Mutational analysis of a nanobody modelled against a Pantoea peptidase

The target was a peptidase from Pantoea, possibly a single domain of it. The site consisted of short stretches of strand and neighbouring loops, and the binder was a 113-residue nanobody (VHH). All structures and binding outcomes described here were computed, and none was measured experimentally.

Target sequence: MLSASDYPDIGIVKGSLLTVDRSLPPQHGNIIITSVNDELVLRRLLLIPSPALQELSGNGELVPLMADFDLSVWGVVSYALTDLARLGFNHTPQE

Starting nanobody sequence: DVQLQASGGGSVQAGGSLRLSCVASQNPSWFVSVGWYRQVPGSQRERVALIMGDWISYAGSVEGRFTISRDNAKNSIYLQMNNLKPEDSAVYYCRAARADPYWGQGTQVTVSS

The predicted pose of the binder on its target:
């Protein structure tokens, strides 16, 4: 998926190609795709000391996850690729 | 597909103990949360215990008496229930969730006074 926003603290810029791994166990500190108000969004998953989602933009707001919440993890973001030469991600390199 | 199979229910006298087991079709670490719920006929399912990573939460009515654990190598989630009371009588369900929740079939626990 392509990032719609800059997240410079984690090395993601607008237009970065994000790879999503649906097989990875979600761990503390992972960037995840989760559902908030029926929309898929990127958040940092925090599990220590207790569950929370951290926003990746602005002031990094923490949203504590209460005991009755339904946390959904669609997938774990594994890599970000940035097209520095502006070639497009379907470009075949010339040697 | 995710499948969960709960077992270990039965009849026990008040003050007794039971251990529930839930076998998953895959490693429980793949889920973001695993837990146990219970339901008495005519009521909604209520959360009994939940694991998220290393964080564990219990319903107040069972805290100090019940212990949730998991064994990822055995694809299993456990609920050790000590000092059982008649009000603990219910059908117990294991639940595991990542994007969507998955439920076991349930196992009956009956506690006699």
């Amino acid at each position: 998926m392509l990032s719609a926003s800059d997240y410079p603290d984690i090395g993601i810029v607008k237009g970065s190609l994000l790879t999503v791994d649906r097989s990875l166990p979600p761990q503390h500190g992972n960037i995840i795709i989760t559902s908030v108000n029926d929309e898929l969004v990127l958040r940092r998953l925090l599990l220590i000391p207790s569950p929370a989602l951290q926003e990746l933009s602005g002031n990094g707001e923490l949203v504590p996850l209460m005991a009755d919440f339904d946390l959904s993890v669609w997938g774990v973001v594994s890599y970000a690729l940035t097209d520095l030469a502006r070639l497009g991600f379907n470009h075949t390199p010339q040697e | 597909d995710v499948q969960l199979q709960a077992s270990g229910g039965g009849s026990v006298q008040a003050g007794g103990s039971l251990r529930l087991s839930c076998v998953a079709s895959q490693n429980p670490s793949w889920f973001v949360s695993v837990g146990w719920y219970r339901q008495v006929p005519g009521s909604q399912r209520e959360r009994v215990a939940l694991i998220m990573g290393d964080w564990i939460s219990y319903a107040g009515s069972v805290e100090g008496r019940f212990t949730i654990s998991r064994d990822n190598a055995k694809n299993s989630i456990y609920l050790q229930m000590n000092n059982l009371k008649p009000e603990d009588s219910a059908v117990y369900y294991c639940r595991a969730a990542r994007a969507d929740p998955y439920w076991g079939q349930g196992t009956q626990v009956t506690v006699s006074s």

Residues were numbered sequentially along each chain, not by an antibody scheme. Mutations were made only in the nanobody, and each variant was compared with the template, the best design up to that point.

When introduced into the starting nanobody, V32→S + W55→Y impaired predicted binding. In CDR1, V32 had packed against target P26, L71 and V73, and the smaller, polar serine lost L71. In CDR2, tyrosine kept tryptophan's contact with target P51 but exchanged S50 for L47. Binder R98 gained contact with target R22, but the reduced nonpolar surface may have mattered more.

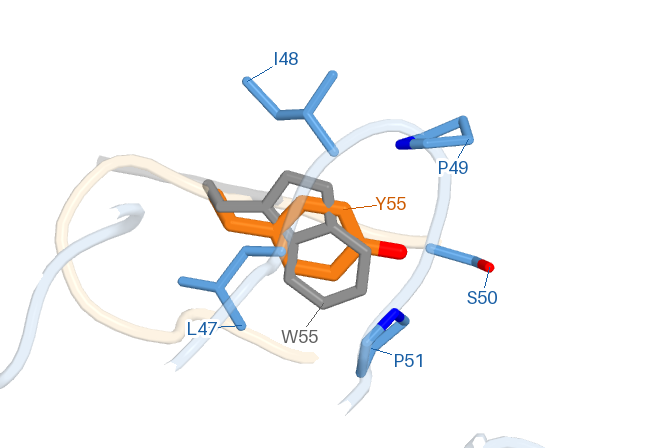
W55→Y near target L47, S50 and P51, with the old binder laid onto the new pose (old side chain gray, new orange, target residues blue). Dashes in these pictures mark polar contacts in a single prediction; only those that persist from model to model count as bonds in the text.

Relative to the template, W30→V + F31→E seemed to strongly disfavor complex formation in the model. No reliable pose emerged. In CDR1, W30 had hydrogen-bonded to the backbone of target R22 and rested against S23, while F31 grazed P26. Valine has no side-chain donor, and glutamate would bring a charge near a nonpolar proline. Either could have been responsible.

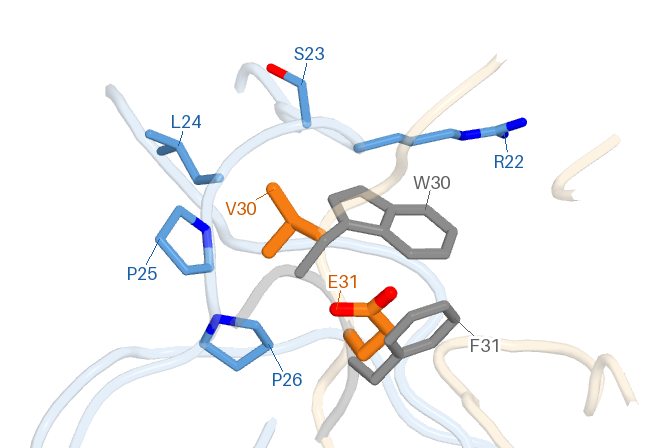
W30→V + F31→E beside target residues R22 to P26.

Introducing S29→I + R98→V sharply lowered predicted binding, and the placement became uncertain. S29 had only brushed target P25 and P26. R98, in CDR3, had hydrogen-bonded to the backbone of target R22 and L24, and both packed against V73 and paired with its backbone. Valine lacks the reach and donors for the loop bonds, making it the likelier cause.

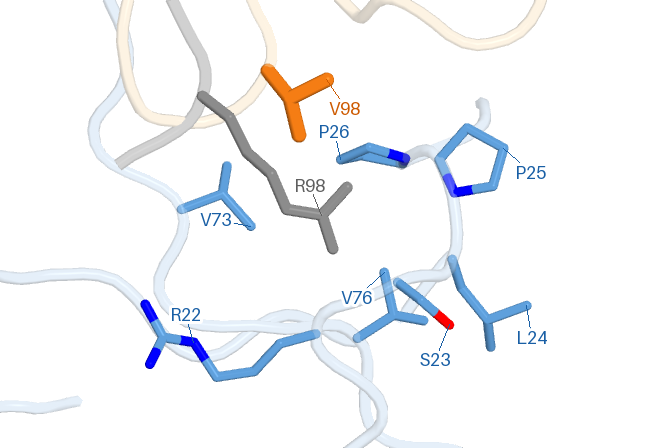
R98→V near target R22, L24 and V73.

The W30→Y + G53→V mutant was expected to bind less avidly than the template, and could not be positioned with confidence. Tyrosine carries its donor in a different place from tryptophan and may have missed the backbone of target R22. Valine also added bulk to CDR2, where glycine had lightly touched target L47.

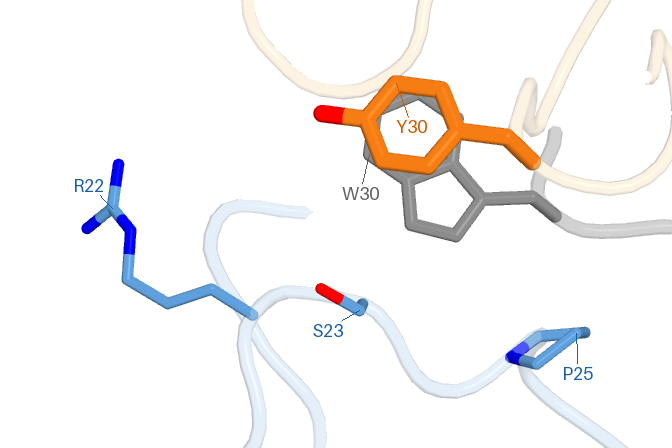
W30→Y near target R22, S23 and P25.

In this binder, R95→W + A99→G severely impaired predicted binding, leaving no dependable pose. Both positions lay in CDR3. Neutral tryptophan could not replace the salt bridge from R95 to target D70. A99 had hydrogen-bonded through its backbone to target S72 and V73 and packed against W74, and glycine removed its methyl group while adding flexibility.

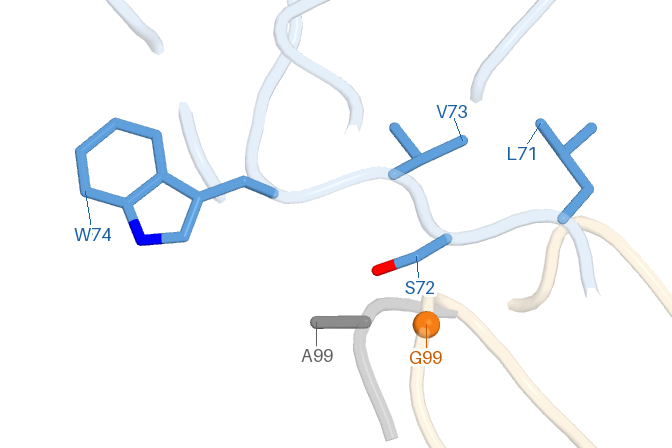
A99→G near target S72, V73 and W74, with the variant laid onto the earlier design's pose.

Compared with the template, S57→N + R95→L appeared to strongly disfavor the modelled complex, whose arrangement was again unresolved. S57, in CDR2, had made only marginal contact with target A67. As in the preceding variant, the positive charge facing target D70 was removed, suggesting that this salt bridge helped anchor the nanobody.

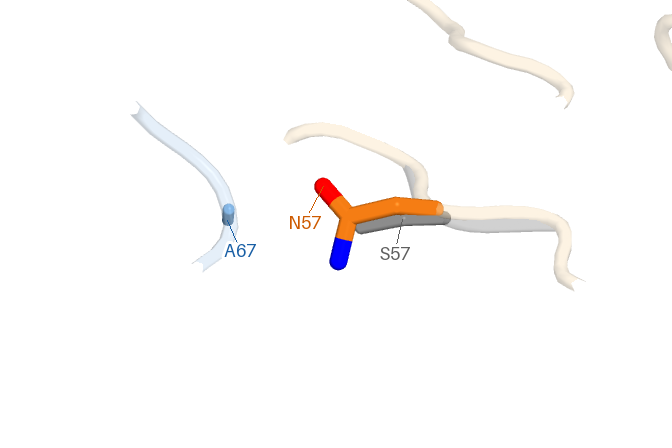
S57→N near target A67, with the variant laid onto the earlier design's pose.

Introducing G53→L + A99→M lowered predicted binding and gave no trustworthy placement. Both mutations enlarged small residues, one beside target L47 and the other against target S72, V73 and W74. Crowding was a plausible explanation, particularly where CDR3 approached the target backbone.

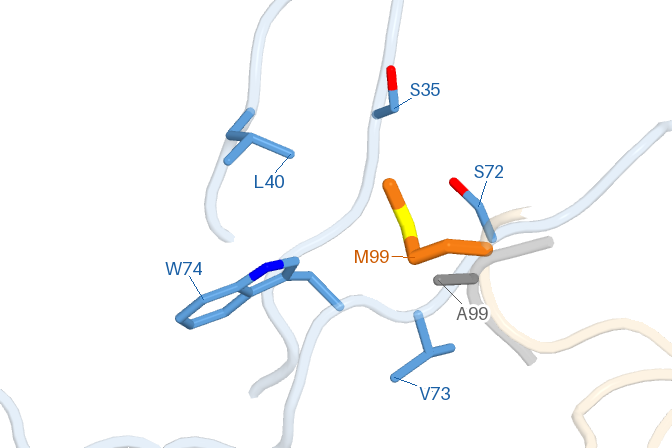
A99→M near target S72, V73 and W74.

The P28→A + A97→K mutant was predicted to bind more avidly than the template, and replaced it. Position 28 made no stable target contact with either residue. In CDR3, A97 had made none either, whereas lysine formed a salt bridge with target D70, hydrogen-bonded to its backbone and packed against D70 and S72. Binder M52 also gained contact with target L47. The extra charge at D70 probably helped, although an indirect effect of P28→A was not excluded.

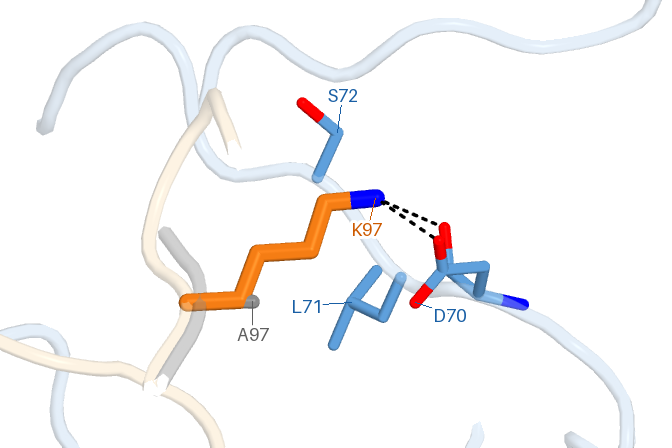
A97→K beside target D70, L71 and S72.

When added to this template, L50→I + A99→G impaired predicted binding. Leucine and isoleucine at CDR2 position 50 both merely skimmed target A67. Glycine lost the backbone hydrogen bond that A99 had made to target S72, retaining only faint contact with S72 and V73, and binder M52 lost target L47. A more flexible CDR3 may have held its backbone less well against the target.

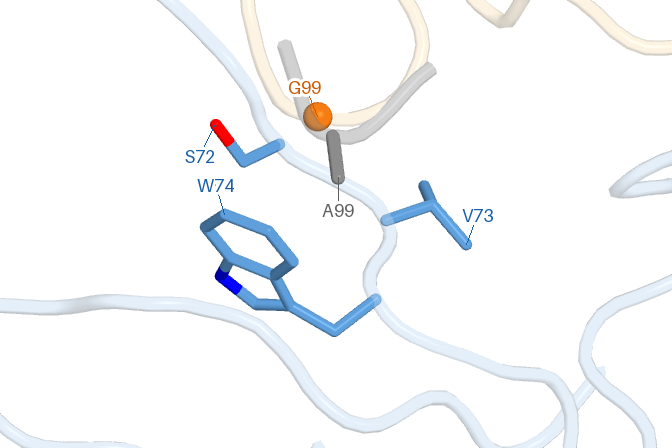
A99→G near target S72, V73 and W74.

Relative to the template, G53→R + S57→N seemed to disfavor complex formation in the model. Arginine packed against target L47, which glycine had hardly reached, while asparagine lost serine's slight contact with target A67. These small changes did not clearly explain the result.

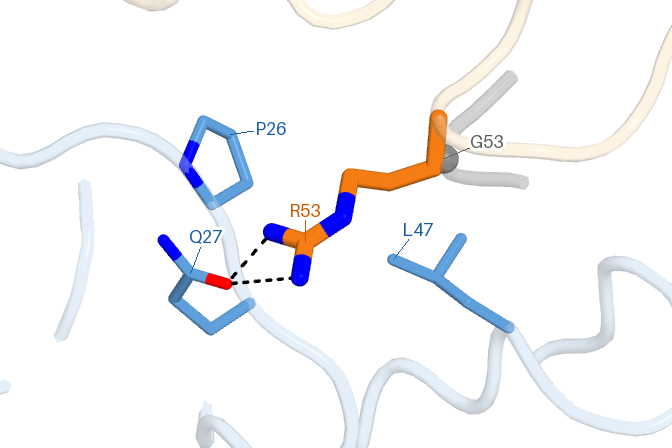
G53→R near target P26, Q27 and L47.

Introducing R98→Y + A99→S raised predicted binding, and this variant became the template. Tyrosine gave up arginine's hydrogen bond to the backbone of target R22 but kept those to L24 and V73, and its packing extended from V73 to R22, P26 and G75. Serine preserved the backbone bond to target S72. Elsewhere, binder W30 and framework R47 lost packing against target S23 and A67, respectively. A broad ring with a donor at its tip plausibly suited this mix of nonpolar surface and exposed backbone.

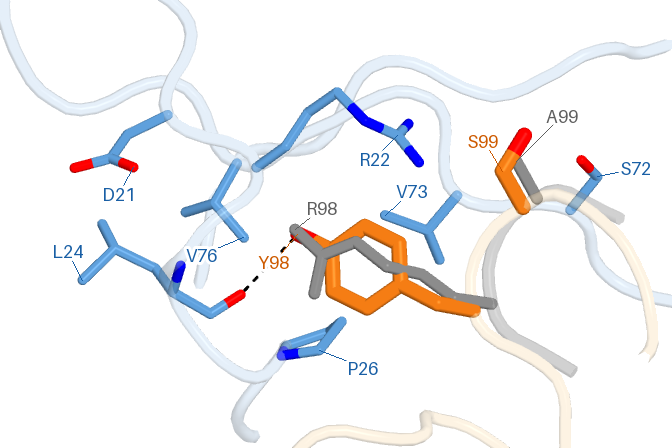
R98→Y + A99→S near target R22, L24, P26, S72 and V73.

The W30→F + S99→A mutant was expected to bind less avidly than the template. Phenylalanine packed against target S23, L24 and P25 but lost tryptophan's hydrogen bond to the R22 backbone. Alanine kept the bond to target S72 and added backbone pairing with V73 and packing on W74, while binder R47 regained packing on target A67. These gains apparently did not offset the loss of the indole donor, the serine hydroxyl or both.

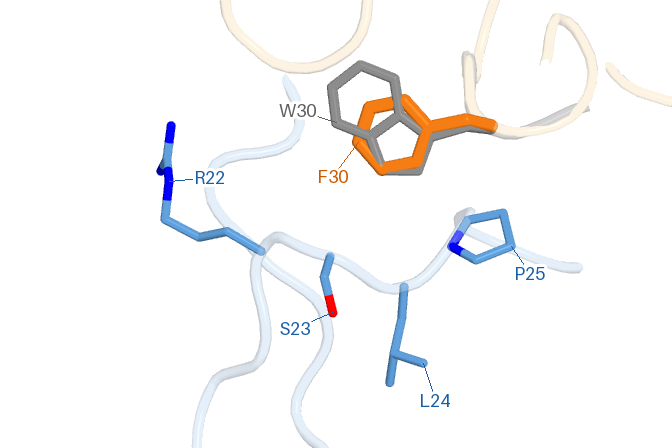
W30→F beside target R22, S23, L24 and P25.

When introduced into the template, G53→R + Y98→F greatly impaired predicted binding, and no credible pose was found. Phenylalanine kept the ring but lacked the hydroxyl that had bonded to the backbone of target L24. G53→R had still allowed a pose on an earlier template, which pointed to the missing hydroxyl without isolating it.

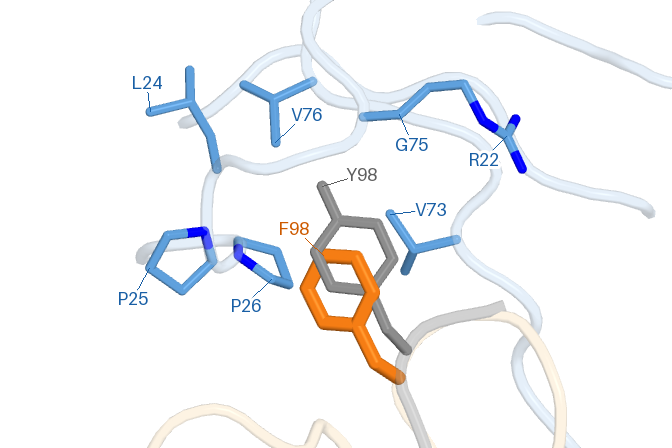
Y98→F near target R22, L24, P26 and V73.

Against the same template, R95→N + Y98→W seemed to strongly disfavor the modelled complex, leaving its geometry undetermined. Asparagine could not form the salt bridge to target D70, and the lysine at binder position 97 did not rescue the variant. The larger tryptophan may also have fitted poorly between target L24 and V73.

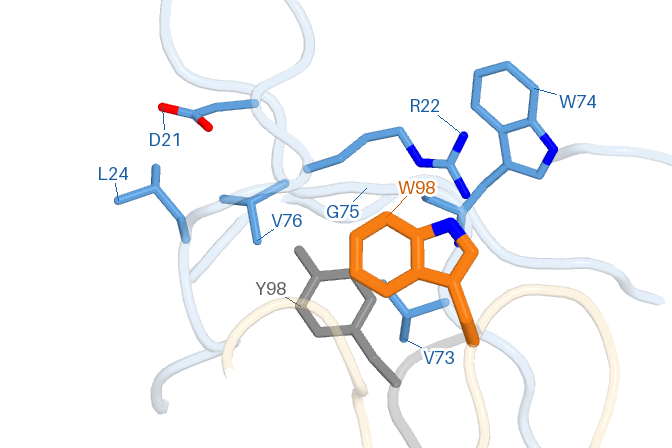
Y98→W near target R22, L24, V73 and G75.

Introducing G53→L + Y98→F markedly lowered predicted binding, again without a reliable pose. The hydroxyl directed at target L24 was removed, and bulk was added beside target L47. Both Y98→F variants also replaced G53, so the two effects remained confounded.

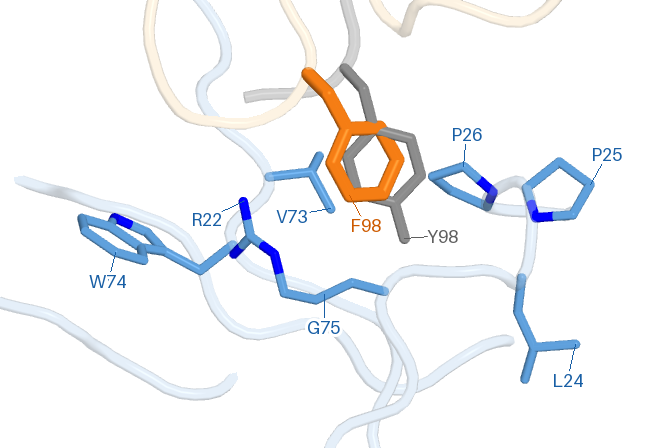
Y98→F near target L24, P26, V73 and G75.

The V32→I + D100→E mutant was predicted to bind more avidly than the template, and was carried forward. V32 had packed against target P26 and V73 in that template, and isoleucine also reached L47 and L71, probably filling this hydrophobic patch better. Neither acidic residue at CDR3 position 100 made stable target contact. Binder S99 gained hydrogen bonds to target R22 and the V73 backbone, and binder R47 again packed against target A67.

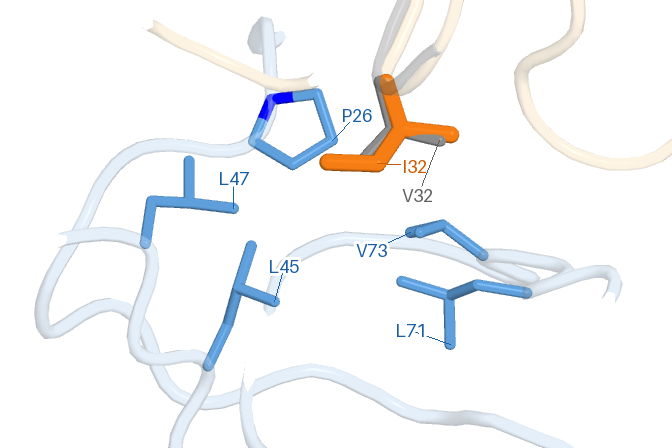
V32→I among target P26, L45, L47, L71 and V73.

The best design overall carried P28→A + V32→I + A97→K + R98→Y + A99→S + D100→E. It was predicted to bind far better than the starting nanobody, with a confidently modelled interface.

Final nanobody sequence: DVQLQASGGGSVQAGGSLRLSCVASQNASWFISVGWYRQVPGSQRERVALIMGDWISYAGSVEGRFTISRDNAKNSIYLQMNNLKPEDSAVYYCRAKYSEPYWGQGTQVTVSS

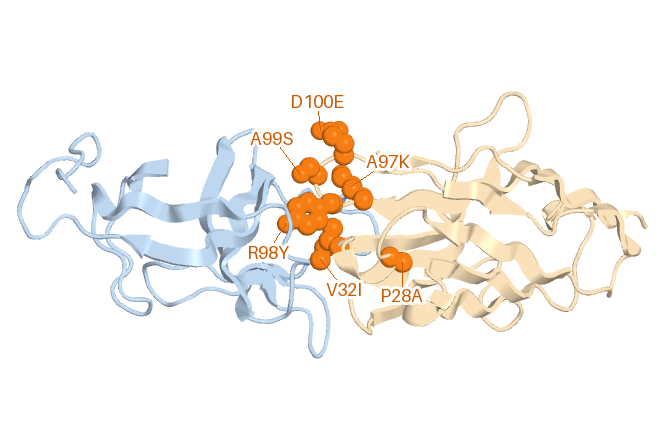
The final complex, with the target pale blue, the nanobody pale orange and side chains that differ from the start shown as orange spheres.

Because mutations were made in pairs, the preferences at single positions remained inferences. In CDR3, the predictions favored positive charge at binder R95 and K97, both facing target D70. They favored tyrosine at 98, with a ring to pack against target R22, P26 and V73 and a hydroxyl for the L24 backbone, followed by a small residue such as serine at 99, bonded to target S72 and V73. In CDR1, they favored tryptophan at 30 as a donor to the target R22 backbone, and isoleucine at 32 against the hydrophobic patch of target P26, L47, L71 and V73. Binder M52 and W55 supplied nonpolar cover around target P51, and framework R47 bonded to the target A67 backbone. Changes to avoid, judging from the variants predicted to bind worse, were removing the charge at binder position 95, replacing W30 or enlarging G53, along with serine at 32, valine, phenylalanine or tryptophan at 98, and glycine or methionine at 99.